# Reading a Greasy Groove: Sixteen Residues of Target, Three Helices of Binder

Let me start with the chemical problem. The target was a putative glycoside hydrolase from a viral metagenome, and the site was a patch made mostly of helices. Down its middle ran leucines and an isoleucine, the kind of surface that wants to be covered by other greasy side chains. Around that strip sat a tryptophan, acidic residues, lysines and an arginine. A binder therefore had to bury the oily centre without leaving its own charges stranded, and to deal sensibly with the charged rim.

The binder was a 66-residue minibinder with three helices. Everything here about structure or binding was computed by a structure prediction model, which scored each interface; nothing was measured.

Target sequence: MVEMDKKFLDNIDELLTDEGIHSNDKDDPGGDTWYGISRRSYPNISWPPSLEEAIGIYYNDWWIKYKYNNINDSELAGEVLEASVNMGPNRAHRLLQAAIIKSNGDYVKVDGILGLKTFIAINSHTVPGWLLAEYRLSLILYYLDLKKSKFLAGWIRRAIS

Starting binder sequence: RRRIRRDSFVTFEAARDFFRDRYDPDLSDADARIVFAAVQEVFDPSGRLEGNRIAGAEFLAYFGVQ

A model of the two together, with the target as the first chain:
Amino acid sequence: MVEMDKKFLDNIDELLTDEGIHSNDKDDPGGDTWYGISRRSYPNISWPPSLEEAIGIYYNDWWIKYKYNNINDSELAGEVLEASVNMGPNRAHRLLQAAIIKSNGDYVKVDGILGLKTFIAINSHTVPGWLLAEYRLSLILYYLDLKKSKFLAGWIRRAIS
Amino acid sequence: RRRIRRDSFVTFEAARDFFRDRYDPDLSDADARIVFAAVQEVFDPSGRLEGNRIAGAEFLAYFGVQ
Repeated sequence: MVEMDKKFLDNIDELLTDEGIHSNDKDDPGGDTWYGISRRSYPNISWPPSLEEAIGIYYNDWWIKYKYNNINDSELAGEVLEASVNMGPNRAHRLLQAAIIKSNGDYVKVDGILGLKTFIAINSHTVPGWLLAEYRLSLILYYLDLKKSKFLAGWIRRAIS
Repeated sequence: RRRIRRDSFVTFEAARDFFRDRYDPDLSDADARIVFAAVQEVFDPSGRLEGNRIAGAEFLAYFGVQ
């Protein structure tokens, strides 16, 4: 049994719940979207993708690509996965690196690149609850600044309960 | 003024008005409560104290207001 597969699987159900099954909002730059996967982003797959295909995309193109299994805390790893899917990896990663600094973690460069130094700073953090709280607040404030406050009702509500 | 006073604990209404002024003038009360709860969690990440109190000076310092 592979430990990284369990951590991803534990988090993907919440992501899929938040993304929903199908949307096709003509004002959304993604357009036709199944399980949060946009047709524009994946023009070469069978359309619509199956749930299994969508999970594979999240696993390969986010979880594996950005090495989120290196985040030992499953709850934080899931928050980073969902944030990166939602706002893009560069912004989600920069907010995480800033949250490490704001929570008195070891210094990391705020460059959006999750390298070894960033994973060590996360996993060696002495007050991981503070890091998670700072990250969640930074995500909230980012959407608030973009005037997307309706987005706050979803996965962030669950996280703060 | 209905603003955050440095020598008092932050009320929800003062925090909401701060979030509206700084970020989103149309922020609903429901969403303002979510934002305020997230701030409270930063000041008490263990969640030991429901509705924990934040000193106005600490709140303003966190948001870079001097």

On the target, L137, I140, L141 and L144 formed the greasy strip, with W130 and E134 towards one end and K147, S149, L152 and R157 towards the other. The binder's helix 2 supplied most of the contacts, helped by Y23 on helix 1 and by Y62 and F63 on helix 3. Each mutant was compared with the parent sequence, meaning the best design up to that point.

## Mutant 1: Y62K

Y62 sat on helix 3 of the binder, where it hydrogen-bonded to the target's E134 and packed against E134 and L137. The replacement was lysine, which swapped an aromatic ring for a flexible, positively charged chain.

Binding strength for the Y62K mutant was predicted to be about level with that of the parent sequence, so the starting design stayed the parent. K62 formed a salt bridge with E134 but no longer covered L137. The new charge pairing probably made up for the lost packing.

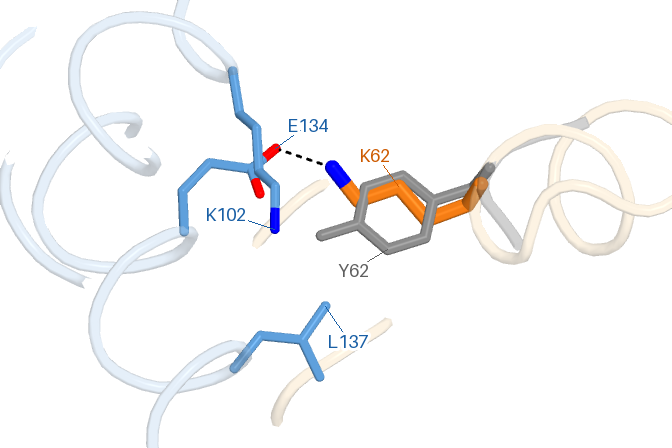
Close-up of Y62K near K102, E134 and L137 of the target, with the old side chain in gray, the new one in orange and the target's residues in blue. Only one of the repeated predictions is pictured each time, with dashes for its possible hydrogen bonds; only those that persist from model to model count as bonds in the text.

## Mutant 2: L27V

L27 lay in the loop between helices 1 and 2, and made only slight contact with the target's L144. The replacement was valine, still greasy but one carbon shorter.

With L27V in place, the parent sequence was predicted to be outperformed as a binder of the target. V27 was carried forward into a new parent. It now packed against L144, and nearby D24 gained contact with K147. Valine branches closer to the backbone than leucine does, which may have suited this loop better.

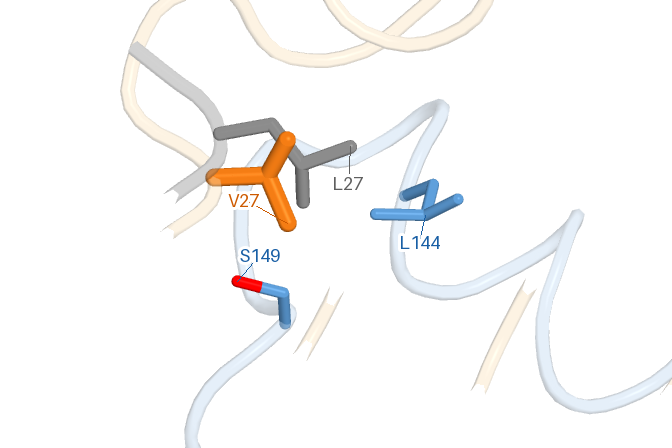
Close-up of L27V beside L144 and S149 of the target.

## Mutant 3: D31Y

D31, at the start of helix 2, held a salt bridge with the target's R157. The replacement was tyrosine, which removed the negative charge and added a large ring.

After D31Y, the binder was expected to bind more loosely, and D31 was kept. That may surprise you, because Y31 packed against L144, S149, L152 and I156. The salt bridge was gone, though, and the binder's I34 lost its contact with R157. One plausible reading is that the bulky ring crowded its surroundings.

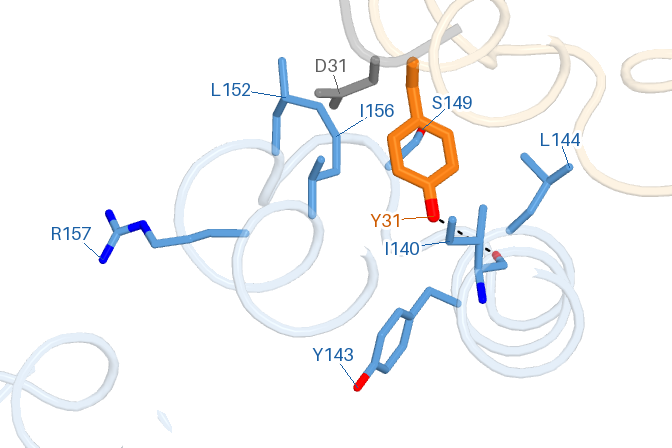
Close-up of D31Y among I140, Y143, L144, S149, L152, I156 and R157 of the target.

## Mutant 4: I34E

I34, one turn further along helix 2, packed against the target's R157. The replacement was glutamate, which put a negative charge where there had been a greasy side chain.

I34E altered the binder, and its grip on the target was predicted to be loosened, so I34 stayed. On paper, glutamate and arginine should attract, yet no salt bridge to R157 appeared. E34 rested on I156 instead, D31 lost its own salt bridge with R157, and A38 lost its contact with L137. A charge set against a greasy neighbour was probably a poor match.

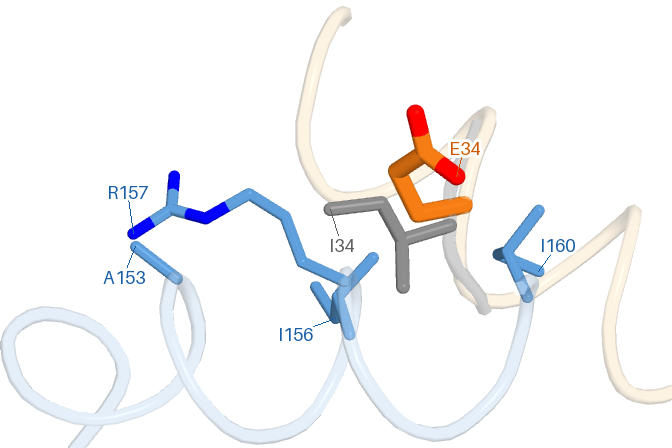
Close-up of I34E near A153, I156, R157 and I160 of the target.

## Mutant 5: V35L

V35 was in the middle of the interface, on the face of helix 2 that packed against I140 and L144 of the target. The replacement was leucine, just one carbon larger and equally greasy.

Binding strength for the V35L mutant was predicted to be far lower than for the parent sequence, and V35 remained. The contacts alone don't explain it: L35 kept both partners and added L141. Perhaps there was too little room for the extra bulk.

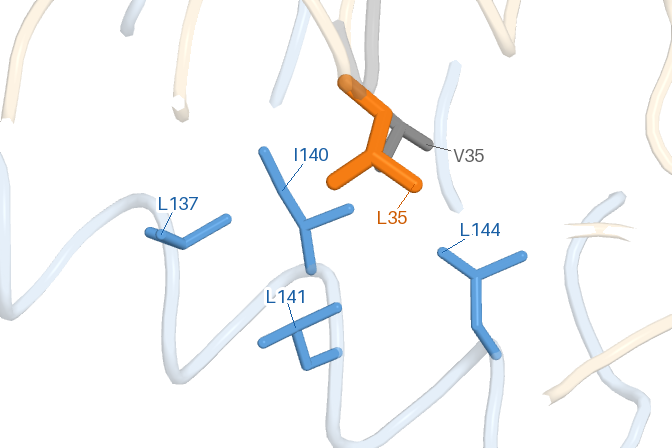
Close-up of V35L against L137, I140, L141 and L144 of the target.

## Mutant 6: Y23S

Y23, on helix 1, packed against L141, L144 and D145 of the target, while its backbone hydrogen-bonded to K147. The replacement was serine, small and polar.

With Y23S in place, the parent sequence was predicted to be much the better binder, so Y23 was kept. The whole binder shifted in the model. S23 ended up against L152, V27 and D24 lost their contacts with L144 and K147, and D31 exchanged its salt bridge with R157 for one with K147. Serine was probably too small to fill the place of the tyrosine ring.

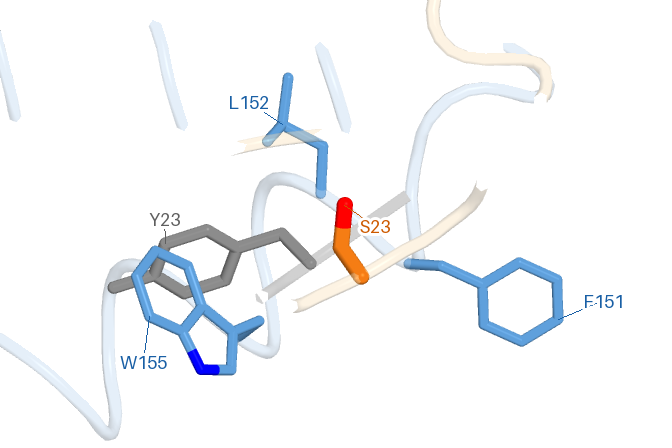
Close-up of Y23S near F151, L152 and W155 of the target, with the old binder laid onto the new pose.

## Mutant 7: A38V

A38, on helix 2, packed against the target's L137. The replacement was valine, which offered a little more greasy surface.

After A38V, the binder was predicted to bind more loosely, and A38 was retained. Yet the contacts had multiplied: V38 touched R136, L137, I140 and I160, I34 reached I160, and D24's side chain hydrogen-bonded to the backbone of S149. The list gives no clear reason for the loss, though the added bulk may have fitted poorly.

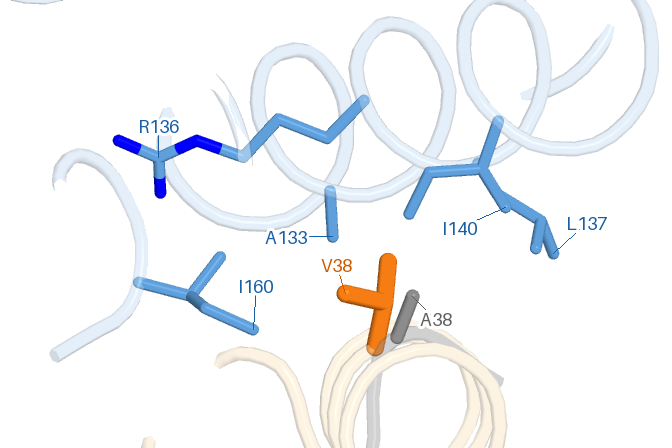
Close-up of A38V among A133, R136, L137, I140 and I160 of the target.

## Mutant 8: V42R

V42, also on helix 2, packed against A133, E134 and L137 of the target. The replacement was arginine, long and positively charged, with an acidic residue within reach.

V42R altered the binder, and its computed grip on the target was loosened severely, so V42 stayed. R42 did form a salt bridge with E134 and still touched L137, but contact with A133 disappeared. Further along the helix, D31 and I34 lost R157, and A38 lost L137. A charged group was probably costly at this largely greasy spot, even with a partner.

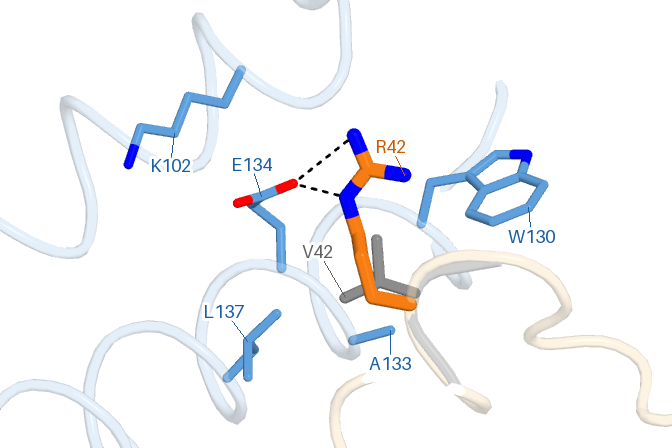
Close-up of V42R near K102, W130, A133, E134 and L137 of the target.

## Mutant 9: V39E

V39 was next to A38 on helix 2, and it too packed against the target's L137. The replacement was glutamate.

Binding strength for the V39E mutant was predicted to be far below that of the parent sequence, and V39 was kept. The model did not settle on a trustworthy arrangement of the two proteins, so there were no new contacts to read. A negative charge facing leucine offers a likely reason.

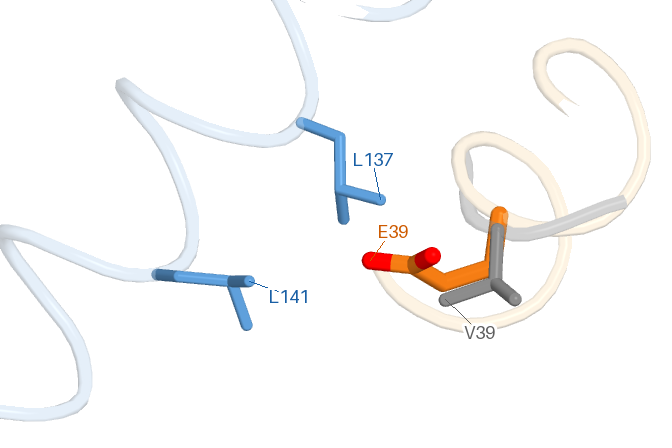
Close-up of V39E near L137 and L141 of the target, with the mutant laid onto the earlier design's pose.

## Mutant 10: Y23T

Here we returned to Y23, with its packing on L141, L144 and D145 and its backbone hydrogen bond to K147. This time the replacement was threonine, slightly larger than serine and still polar.

With Y23T in place, the parent sequence was again predicted to be the better binder by a wide margin, and Y23 remained. T23 touched only L144. On helix 2, D31 and I34 lost R157, and V35 lost L144. As with serine, the small side chain probably could not cover what the aromatic ring had covered.

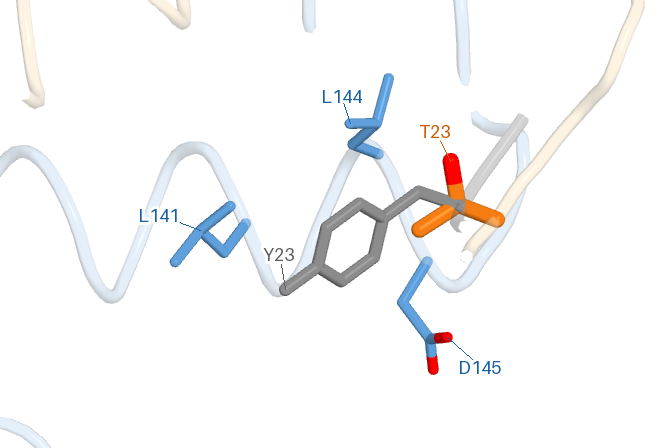
Close-up of Y23T beside L141, L144 and D145 of the target.

## Mutant 11: F63E

F63, on helix 3, packed against the target's L141. The replacement was glutamate, which exchanged a greasy ring for a charge.

After F63E, the binder was expected to bind far more loosely, so F63 stayed. Once more the model gave no dependable placement, and therefore no contacts to compare. Loss of greasy surface, together with a charge near leucine, would fit the result.

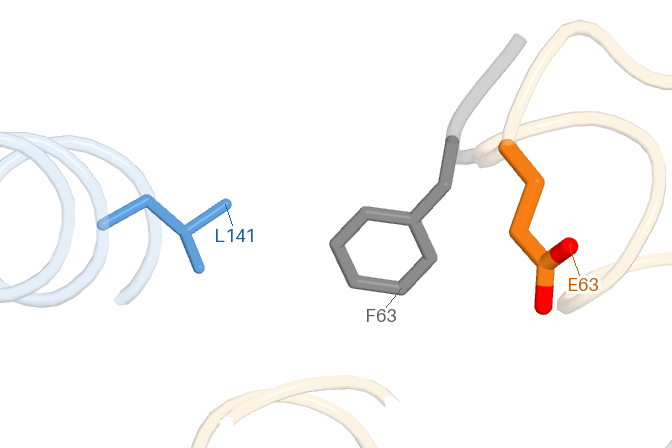
Close-up of F63E near L141 of the target, with the mutant laid onto the earlier design's pose.

## Mutant 12: P45A

P45, towards the end of helix 2, packed against the target's W130. The replacement was alanine, smaller and without proline's rigid ring.

P45A altered the binder, and its grip on the target was predicted to be tightened. A45 joined V27 in the new parent. A45 still touched W130, and its neighbour S46 now did so too. Relief from proline's rigidity may have let this stretch settle better against the tryptophan.

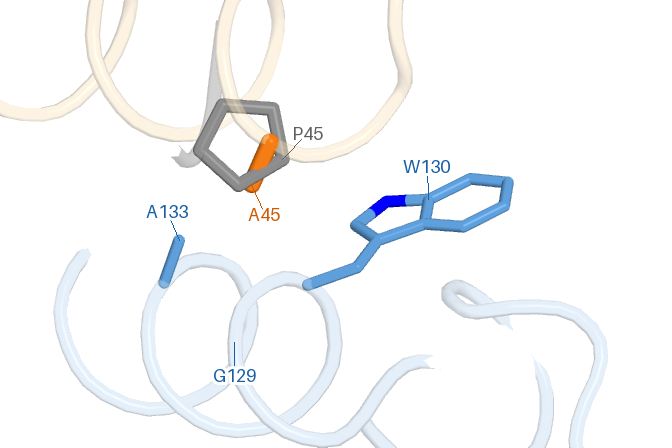
Close-up of P45A near G129, W130 and A133 of the target.

## Mutant 13: V27I

V27, the loop residue brought in earlier, packed against the target's S149 in this parent. The replacement was isoleucine, one carbon larger and branched at the same point.

Binding strength for the V27I mutant was predicted to be about level with that of the parent sequence, so V27 was kept. I27 packed against L144, and Y62 gained a hydrogen bond to K102, while the backbone of Y23 lost its hydrogen bond to K147. These gains and losses may simply have balanced.

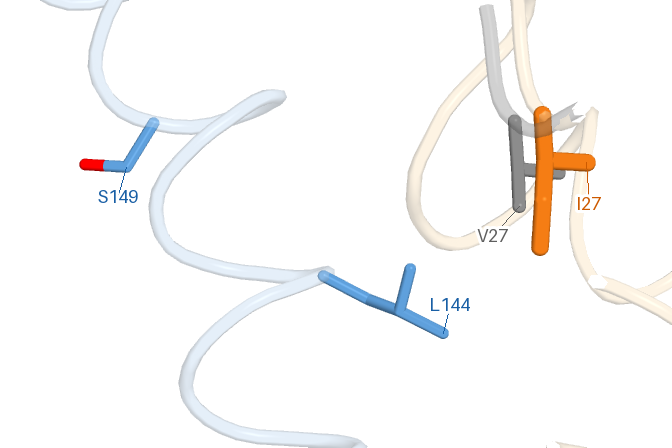
Close-up of V27I beside L144 and S149 of the target.

## Mutant 14: A45F

A45, the newer arrival on helix 2, packed against the target's W130. The replacement was phenylalanine, which set an aromatic ring near another aromatic ring.

With A45F in place, the parent sequence was predicted to be roughly matched as a binder of the target, and A45 stayed. F45 touched G129 as well as W130. The larger greasy surface apparently brought no clear net benefit.

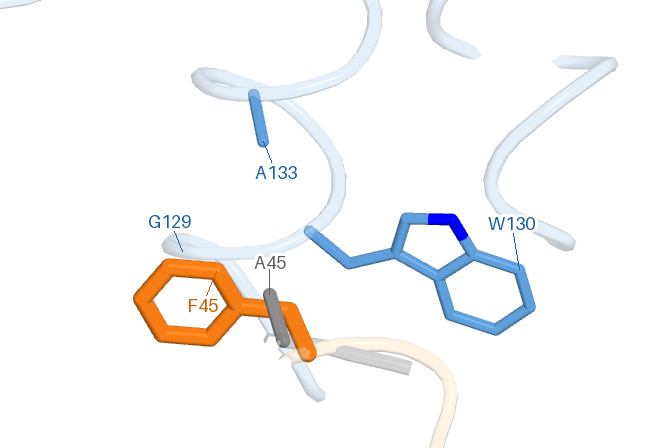
Close-up of A45F near G129, W130 and A133 of the target.

## Mutant 15: V42H

V42 came up again, still packed against A133, E134 and L137 of the target. The replacement was histidine, polar but less bulky than arginine.

After V42H, the binder was predicted to bind far more loosely, and V42 remained. H42 hydrogen-bonded to E134 and kept L137, but lost A133. Elsewhere, F19 gained L144 and I34 gained L152. As with arginine, a polar link to E134 probably did not repay the loss of a purely greasy side chain.

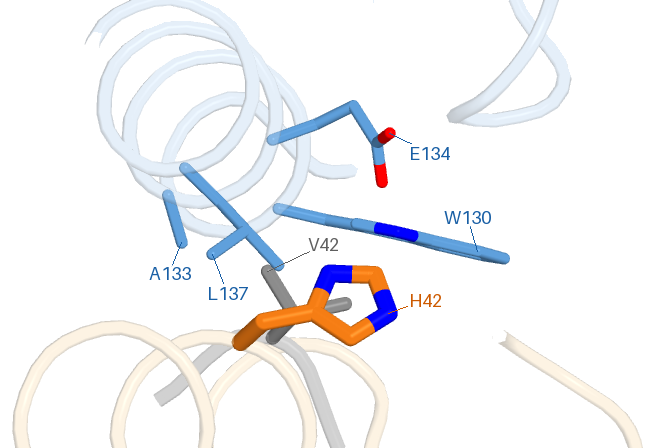
Close-up of V42H near W130, A133, E134 and L137 of the target.

## Mutant 16: D31G

D31 packed against the target's L152 and held its salt bridge with R157. The replacement was glycine, which has no side chain beyond a hydrogen.

D31G altered the binder, but its predicted grip on the target was kept about as it was, so D31 stayed. G31 made only marginal contact with L152, and the salt bridge was gone. That pairing with R157 probably contributed little overall, which makes tyrosine's bulk the likelier problem in D31Y.

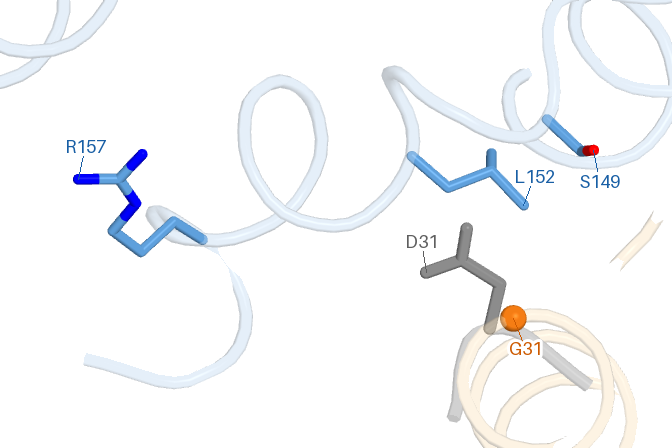
Close-up of D31G near S149, L152 and R157 of the target.

## The best design

The best design overall was the start with L27V/P45A. It was predicted to bind far better than the starting sequence, and the model was confident of its interface.

Final binder sequence: RRRIRRDSFVTFEAARDFFRDRYDPDVSDADARIVFAAVQEVFDASGRLEGNRIAGAEFLAYFGVQ

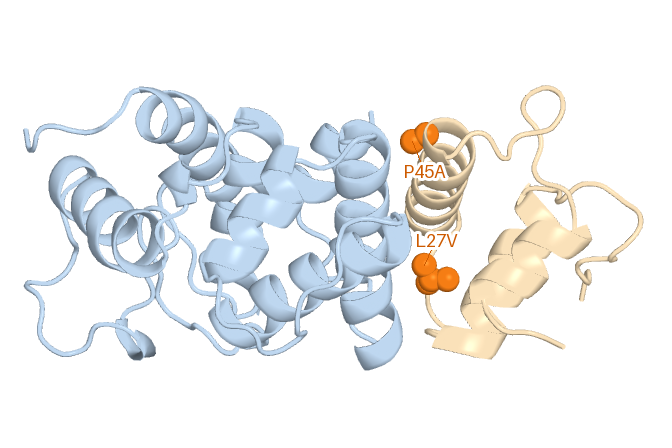
The whole final complex, with the target in pale blue, the binder in pale orange and the side chains that differ from the start as orange spheres.

## What this target wants from a binder

The predictions favored a greasy core built from V35, A38, V39 and V42 on helix 2, flanked by Y23 and F63, all lying along the target's L137 to L144 strip. Size mattered as much as greasiness. Position 35 favored valine over leucine, and 38 favored alanine over valine, even though the larger side chains made more contacts. Position 23 favored a large aromatic over serine or threonine.

Charge was the thing to avoid in this core. Glutamate at 39 or 63 was predicted to be very costly, and at 34, nearer the rim, it was also unfavorable. At 42, neither arginine nor histidine was rescued by its link to E134.

The edges were more forgiving. Position 62 accepted tyrosine or lysine opposite E134. Position 27 favored valine or isoleucine over leucine, and 45, beside W130, favored alanine or phenylalanine over proline. Position 31 accepted aspartate or glycine but not tyrosine, so a salt bridge with R157 appeared optional. For a next design, the predictions favor filling the greasy strip snugly, keeping charge out of it, and saving bolder changes for the rim.